Engineer: The target is RNA polymerase sigma factor SigZ from Cesiribacter andamanensis: MPPEQRLAVCLAEMLQLLPEGDRLPLQWADLEGLPQEEVARRLNMSLSGAKSRIQRARIKLRQQLEECCTVALDSGGKITDYYPKKGC

The starting nanobody, numbered sequentially, is: QVQLQESGGGLVQAGGSLRLSCAASGITSNLYNMAWYRQTPGKQRERIAIISSTGKTNYVDSVKGRFTISRDDAKNTMYLQMNSLIPEDTAVYYCNLVDYGRPGFPEFWGRGTQVTVSS

Here is the predicted structure of the unmutated complex.
Amino acid sequence: MPPEQRLAVCLAEMLQLLPEGDRLPLQWADLEGLPQEEVARRLNMSLSGAKSRIQRARIKLRQQLEECCTVALDSGGKITDYYPKKGC
Amino acid sequence: QVQLQESGGGLVQAGGSLRLSCAASGITSNLYNMAWYRQTPGKQRERIAIISSTGKTNYVDSVKGRFTISRDDAKNTMYLQMNSLIPEDTAVYYCNLVDYGRPGFPEFWGRGTQVTVSS
């Protein structure tokens, strides 16, 4: 499996491990590309509330990825390998 | 084709325990996650527990400490041990699987099994 595909699996799995209150806003906004107004409607909250929820969820996902996913880069910054760390 | 079969549902008195099983067939790798959802009439299906391909788990607050999800990769089977059951746990419980070994990370669902908790 190419490193890009292995990274995509890690991303998808880390996203799934988030609580649903964080996972769904990220899935709708960042993976499915829905407008933040539509995300707010699905969450039954204000637009500003939905934006805040999405931002916090992005931070949680980034932190989890940094702690659990290791990437190898070449001299040009291209991802050459990736795998999850032990314990994740 | 991946198929999921739930078992272990039924009628139980409050305070009791049940163990649900979900056997997956048609799996070609262990690179998948599995989850339990439940649904009561008039409500949307709710994910209550998830177990990753590496065994990491997450639970909703309403079941933490009472329910335990586990998996047996040799049998491609997931379990849900449900203890200290209350009438509010009455629902149809569905098995869910996402297969990361296949392009598009397809999602599969079981048919559901009824759990009824009586007082």
């Amino acid at each position: 499996m190419p490193p890009e595909q292995r990274l995509a699996v890690c991303l998808a799995e880390m996203l799934q491990l988030l609580p649903e209150g964080d996972r769904l806003p990220l899935q709708w906004a960042d993976l499915e590309g829905l407008p933040q107004e539509e995300v707010a409607r699905r969450l039954n909250m204000s637009l500003s509330g939905a934006k805040s929820r999405i931002q916090r969820a992005r931070i949680k996902l980034r932190q989890q990825l940094e702690e659990c996913c290791t990437v190898a880069l070449d001299s040009g910054g291209k991802i050459t390998d990736y795998y999850p760390k032990k314990g994740c | 084709q991946v198929q999921l079969q739930e078992s272990g549902g039924g009628l139980v008195q409050a305070g009791g325990s049940l163990r649900l099983s979900c056997a997956a067939s048609g799996i070609t790798s262990n690179l998948y996650n599995m989850a339990w959802y439940r649904q009561t009439p008039g409500k949307q299906r709710e994910r209550i527990a998830i177990i990753s391909s590496t065994g990491k788990t997450n639970y909703v607050d309403s079941v933490k400490g009472r329910f335990t999800i586990s998996r047996d990769d040799a049998k491609n089977t997931m379990y849900l041990q449900m203890n200290s059951l209350i009438p509010e746990d009455t629902a149809v419980y569905y098995c869910n699987l996402v297969d990361y070994g296949r392009p598009g990370f397809p999602e599969f669902w079981g048919r559901g099994t009824q759990v009824t908790v009586s007082s």

Analyst: Every structure and outcome here is predicted, and none is measured.

Engineer: What do L31I in the binder's CDR1 and F105L in its CDR3 do?

Analyst: They are predicted to be very harmful. In the starting design, our template, Leu31 rests on target Val9, and Phe105 covers target Ala8, Val9 and Ala12. The variant cannot be placed reliably, so a poorer fit to this hydrophobic patch is only an inference.

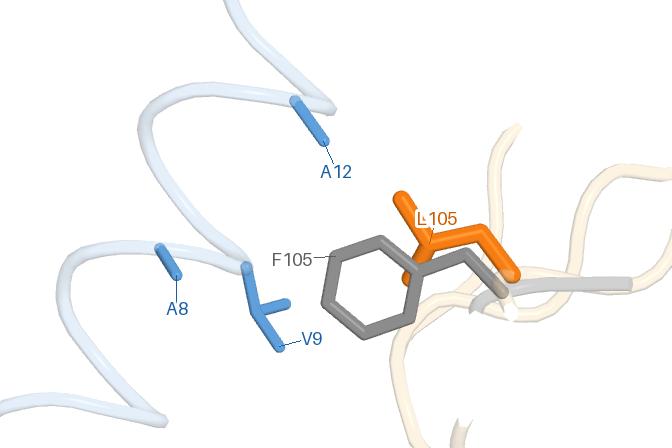
F105L beside target Ala8, Val9 and Ala12, with the old side chain gray, the new one orange and target residues blue. Each close-up shows one of several predicted models, with close polar atoms joined by dashes; the text counts only contacts that most of the models share.

Engineer: What about Y32N in CDR1, with V98L and G101D in CDR3?

Analyst: That combination is predicted to be harmful. Leu98 reaches target Gln16, Asp101 grazes target Met1, and position 32 stays peripheral. Binder Arg47 gains a hydrogen bond to Gln16 but stops packing against target Glu20, while Thr54 loses its bond to target Cys88. The losses may outweigh the gains.

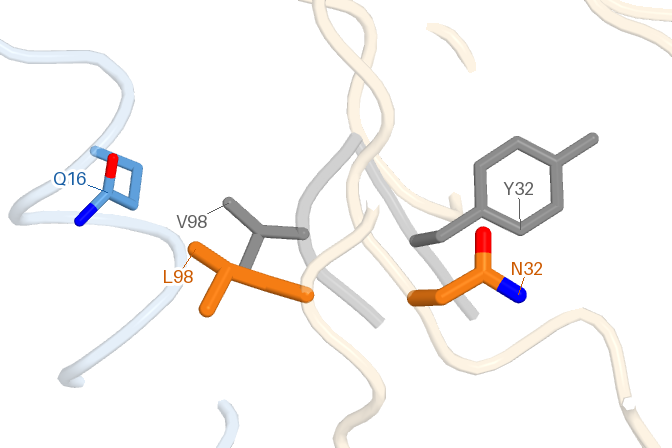
V98L and Y32N, with target Gln16.

Engineer: And S52T in CDR2 with Y100L in CDR3?

Analyst: The pair is predicted to be harmless, with no gain, so the template stays. Thr52 keeps target Leu17 but loses Glu13, and Leu100 keeps target Val9 and Glu13 but loses Ala12. An aromatic ring at 100 appears dispensable.

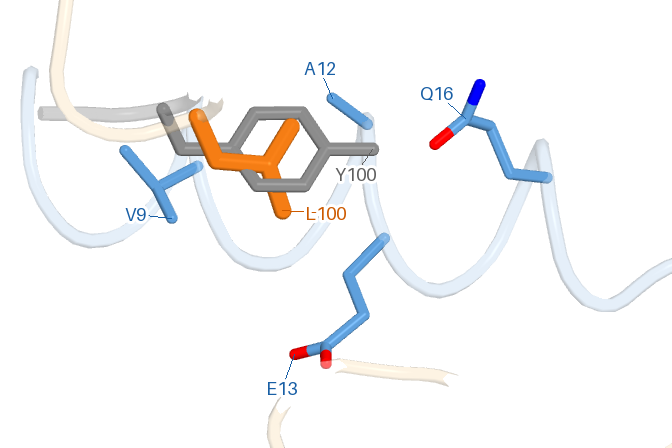
Y100L with target Val9, Ala12, Glu13 and Gln16.

Engineer: How do S53L and Y100W fare?

Analyst: The prediction is that they are severely harmful, and no dependable pose emerges. CDR2's Ser53 hydrogen-bonds to target Glu13 through both backbone and side chain, and leucine lacks the hydroxyl. Tryptophan might also crowd the helix where Tyr100 sits.

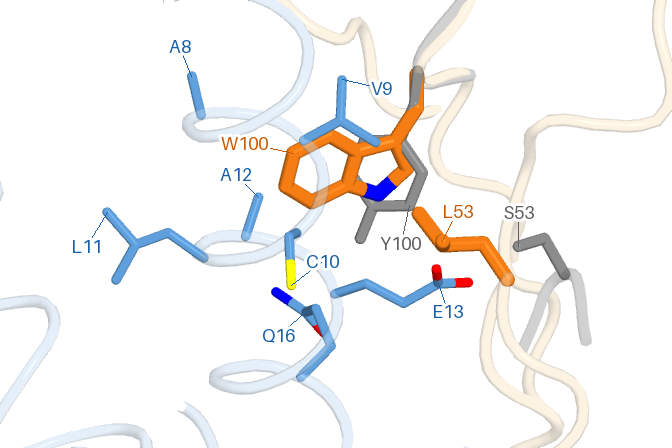
Y100W and S53L laid onto the template's pose, near target Val9, Ala12 and Glu13.

Engineer: What happens with I50L and S52Y, both in CDR2?

Analyst: This variant is predicted to be very harmful. Ile50 lies against target Gln16, and Ser52 against target Glu13 and Leu17. Tyrosine may be too large for serine's space, though there is no trustworthy pose to show it.

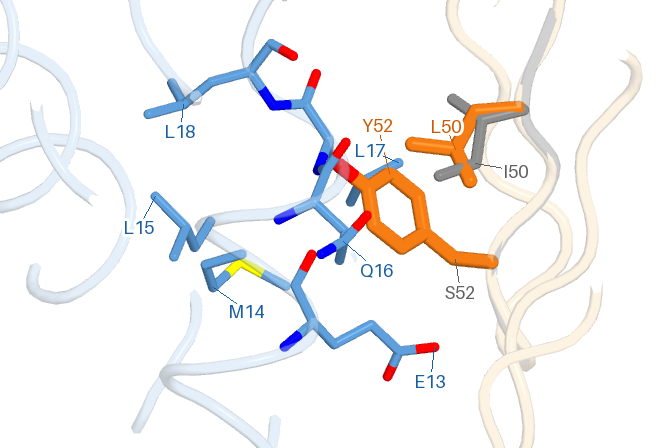
S52Y and I50L laid onto the template's pose, along target Glu13 to Leu18.

Engineer: How about N33T in CDR1 and T57I in CDR2?

Analyst: They are predicted to be harmless but no better, and are not kept. Asn33 only brushes target Glu13 and Gln16, whereas Thr33 hydrogen-bonds to Glu13. Binder Thr54 loses its bond to target Cys88, perhaps offsetting that. Neither residue at 57 makes lasting contact.

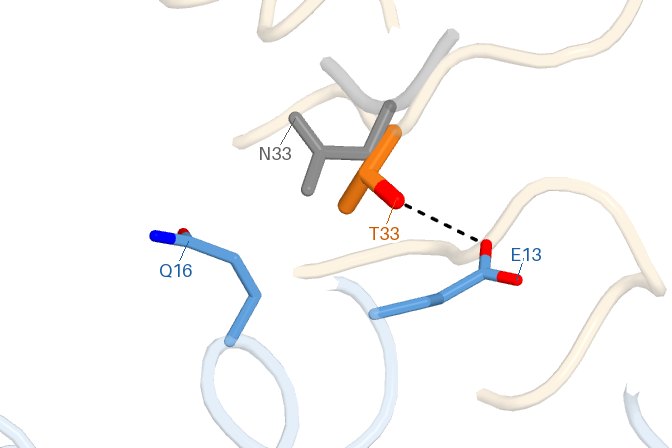
N33T with target Glu13 and Gln16.

Engineer: Suppose Y32N and N33T come with T54G?

Analyst: Together they are predicted to be helpful, and this becomes the template. Thr33 settles against target Glu13 and Gln16, while Asn32 stays marginal. Position 54 trades its bond to target Cys88 for a backbone-to-backbone bond with Gly87, and binder Ser52 picks up the Cys88 backbone. Glycine's flexibility may help CDR2 meet this loop, but no mutation earns sole credit.

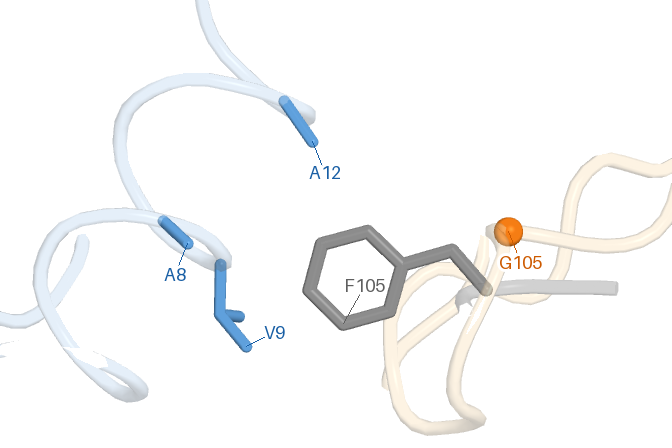
F105G with target Ala8, Val9 and Ala12.

Engineer: That order skips a variant of the starting design, which precedes the change of template. What do L31M and F105G do there?

Analyst: They are predicted to be very harmful, leave no reliable pose and are dropped. Glycine removes the ring covering target Ala8, Val9 and Ala12, a plausible cause, though replacing Leu31 beside Val9 may contribute. The template we continue from carries Y32N, N33T and T54G.

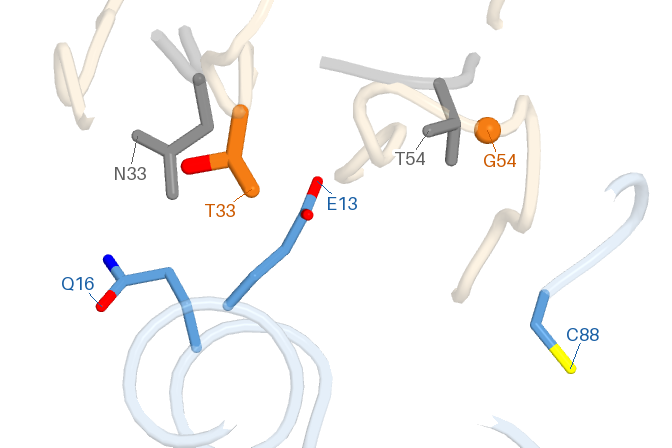
T54G and N33T with target Glu13, Gln16 and Cys88.

Engineer: On that template, what do T33N and G101D do?

Analyst: They are predicted to be harmful. Asn33 keeps target Glu13 but loses Gln16, and Asp101 merely skims target Met1. Binder Gly54 gains a backbone bond to target Cys88, but Arg47 loses its packing against target Glu20, as in the earlier G101D variant.

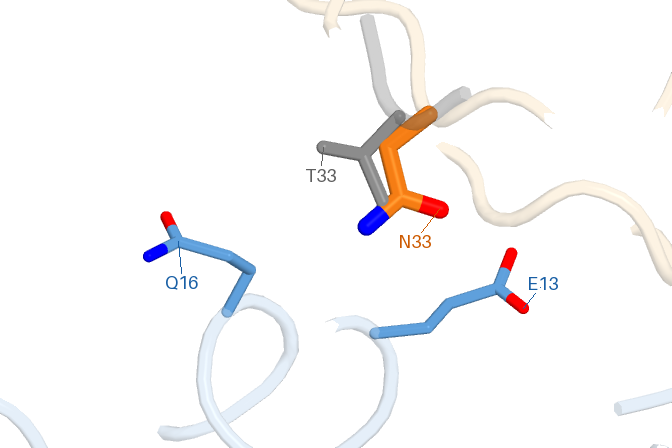
T33N with target Glu13 and Gln16.

Engineer: And L31V with F105Y?

Analyst: This pair is predicted to be helpful and joins the template. Val31 only grazes target Val9 and Glu13, and Tyr105 keeps just Ala12 of the target's hydrophobic patch. Binder Ser52 loses target Glu13, while framework Arg47 gains a hydrogen bond to target Leu17's backbone. That bond may matter, since the thinner local contacts don't explain the gain.

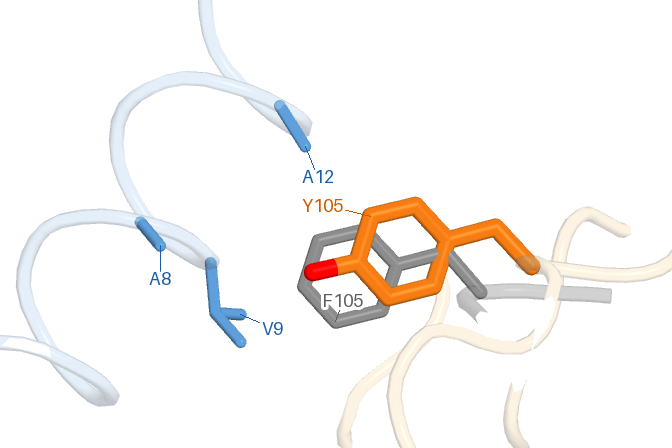
F105Y with target Ala8, Val9 and Ala12.

Engineer: What comes of N58W in CDR2 with Y100H?

Analyst: The predicted effect is harmful. Trp58 meets target Pro19 but gives up asparagine's bond to the Leu17 backbone, and His100 loses target Val9. Binder Arg47 also loses its Leu17 bond, and Thr33 its contact with target Gln16. The new packing apparently fails to compensate.

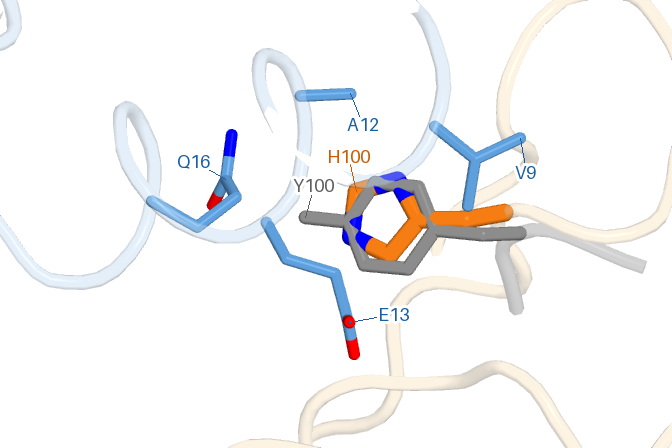
Y100H with target Val9, Ala12, Glu13 and Gln16.

Engineer: What about S53R and G54S?

Analyst: They are predicted to be harmful. Arg53 keeps the backbone bond to target Glu13 but loses the side-chain bond, forming no salt bridge despite its charge. Ser54 bonds to target Cys88, and binder Ser52 and Tyr105 gain packing, yet Thr33 loses target Gln16 and Arg47 loses target Leu17.

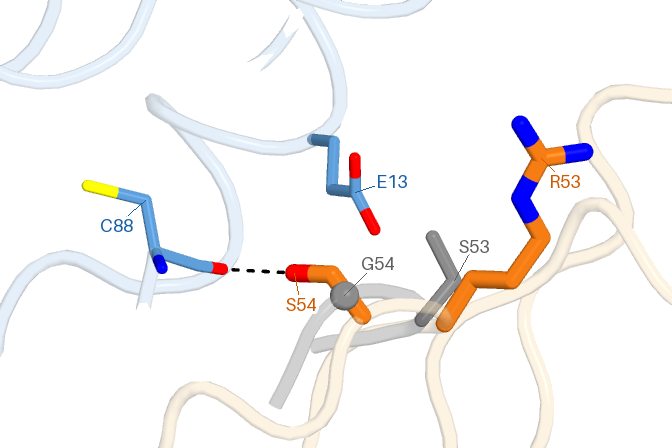
G54S and S53R with target Glu13 and Cys88.

Engineer: And the reversions G54T and Y105F?

Analyst: Reverting both is predicted to be strongly harmful. Phe105 regains target Val9, and Thr54 only brushes target Cys88. Binder Ser52 and Arg47 lose their bonds to target Cys88 and Leu17 respectively, and Thr33 leaves target Gln16. These indirect losses seem to outweigh the extra hydrophobic contact.

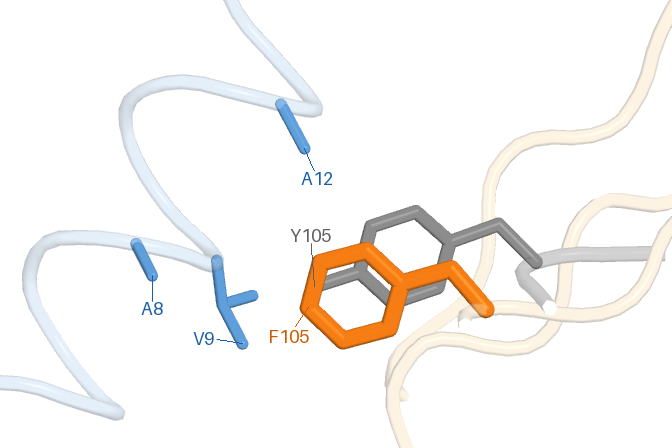
Y105F with target Ala8, Val9 and Ala12.

Engineer: How does V31L do with P103R in CDR3?

Analyst: It is predicted to be harmless, and the template is unchanged. Leu31 restores packing against target Val9 without evident benefit, and position 103 has no consistent contact either way.

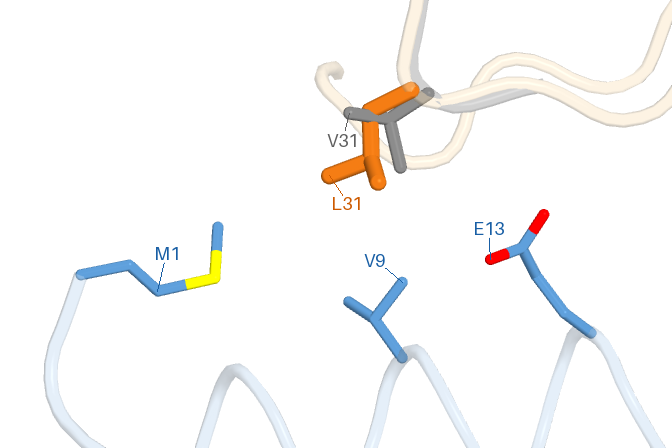
V31L with target Met1, Val9 and Glu13.

Engineer: What do N58L and Y100S do?

Analyst: They are predicted to be highly harmful. Leu58 swaps the target Leu17 backbone bond for contact with Pro19, and little Ser100 loses target Val9. Binder Arg47 loses Leu17 too, although it gains a salt bridge to target Glu20 and binder Val31 packs more closely. The losses echo N58W with Y100H, again without separating the two positions.

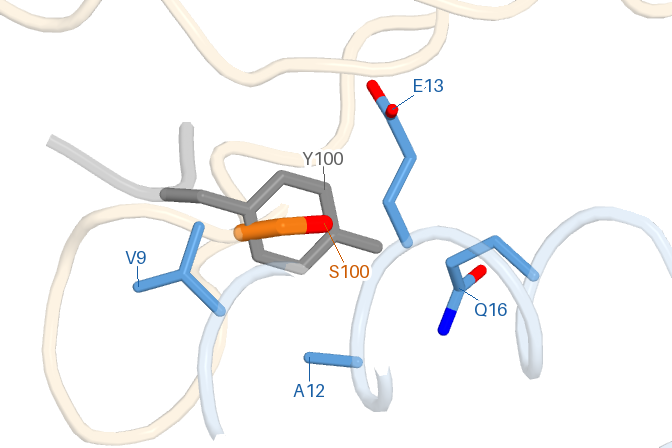
Y100S with target Val9, Ala12, Glu13 and Gln16.

Engineer: And V31I with K56I in CDR2?

Analyst: That variant is predicted to be harmful. Lys56 lies along target Met14, Leu17, Gln64, Cys68 and Cys88, forming a salt bridge with Glu67. Ile56 loses Gln64 and the bridge, and binder Ser52 loses its Cys88 bond. Position 31 stays marginal, so the missing lysine is the likelier cause.

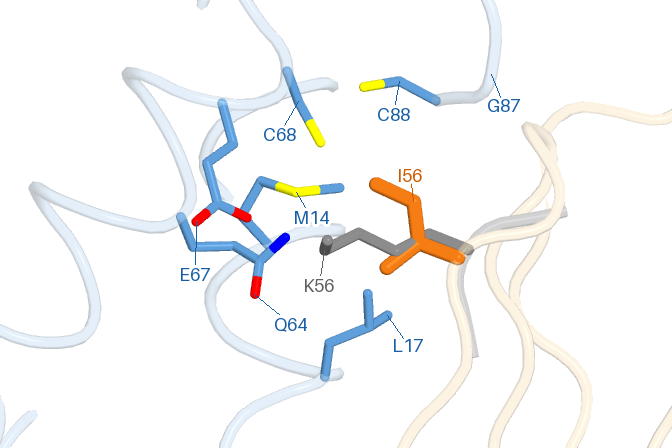
K56I with target Met14, Leu17, Gln64, Glu67, Cys68 and Cys88.

Engineer: Which design is best overall?

Analyst: The template carrying L31V, Y32N, N33T, T54G and F105Y is predicted to be far better than the start, with moderate confidence in its interface: QVQLQESGGGLVQAGGSLRLSCAASGITSNVNTMAWYRQTPGKQRERIAIISSGGKTNYVDSVKGRFTISRDDAKNTMYLQMNSLIPEDTAVYYCNLVDYGRPGYPEFWGRGTQVTVSS

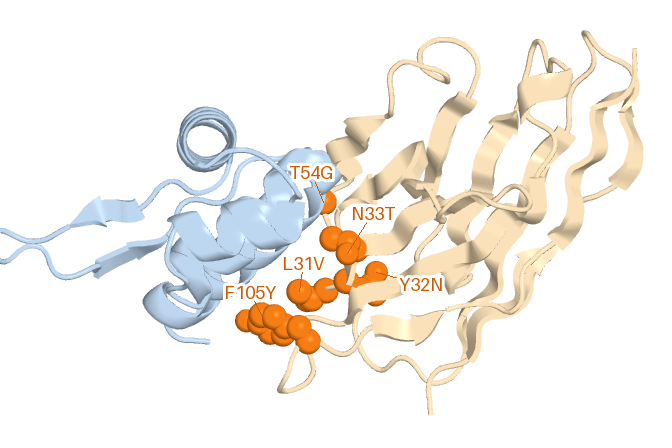
The final complex, with the target pale blue, the binder pale orange and side chains that differ from the start as orange spheres.

Engineer: What does this target want from a binder?

Analyst: The predictions favor hydrogen bonds to its backbone: binder Arg47 to target Gln16, Leu17 and Leu18, Asn58 to Leu17, and Ser52 to Cys88. Its acidic residues suit polar partners, with binder Ser53 at Glu13, Tyr37 at Glu20 and the long, positive Lys56 at Glu67. Binder Thr33 and Ile50 supply compact packing on the helix, and flexible glycine appears to suit 54.

Around target Val9 and Ala12, they favor tyrosine or leucine at binder position 100 and an aromatic ring at 105, tyrosine in the best design. They disfavor bulky residues at 52 and 53, hydrophobic replacements at 56 and 58, and very small side chains at 100 and 105. Because the mutations come in groups, each preference remains an inference.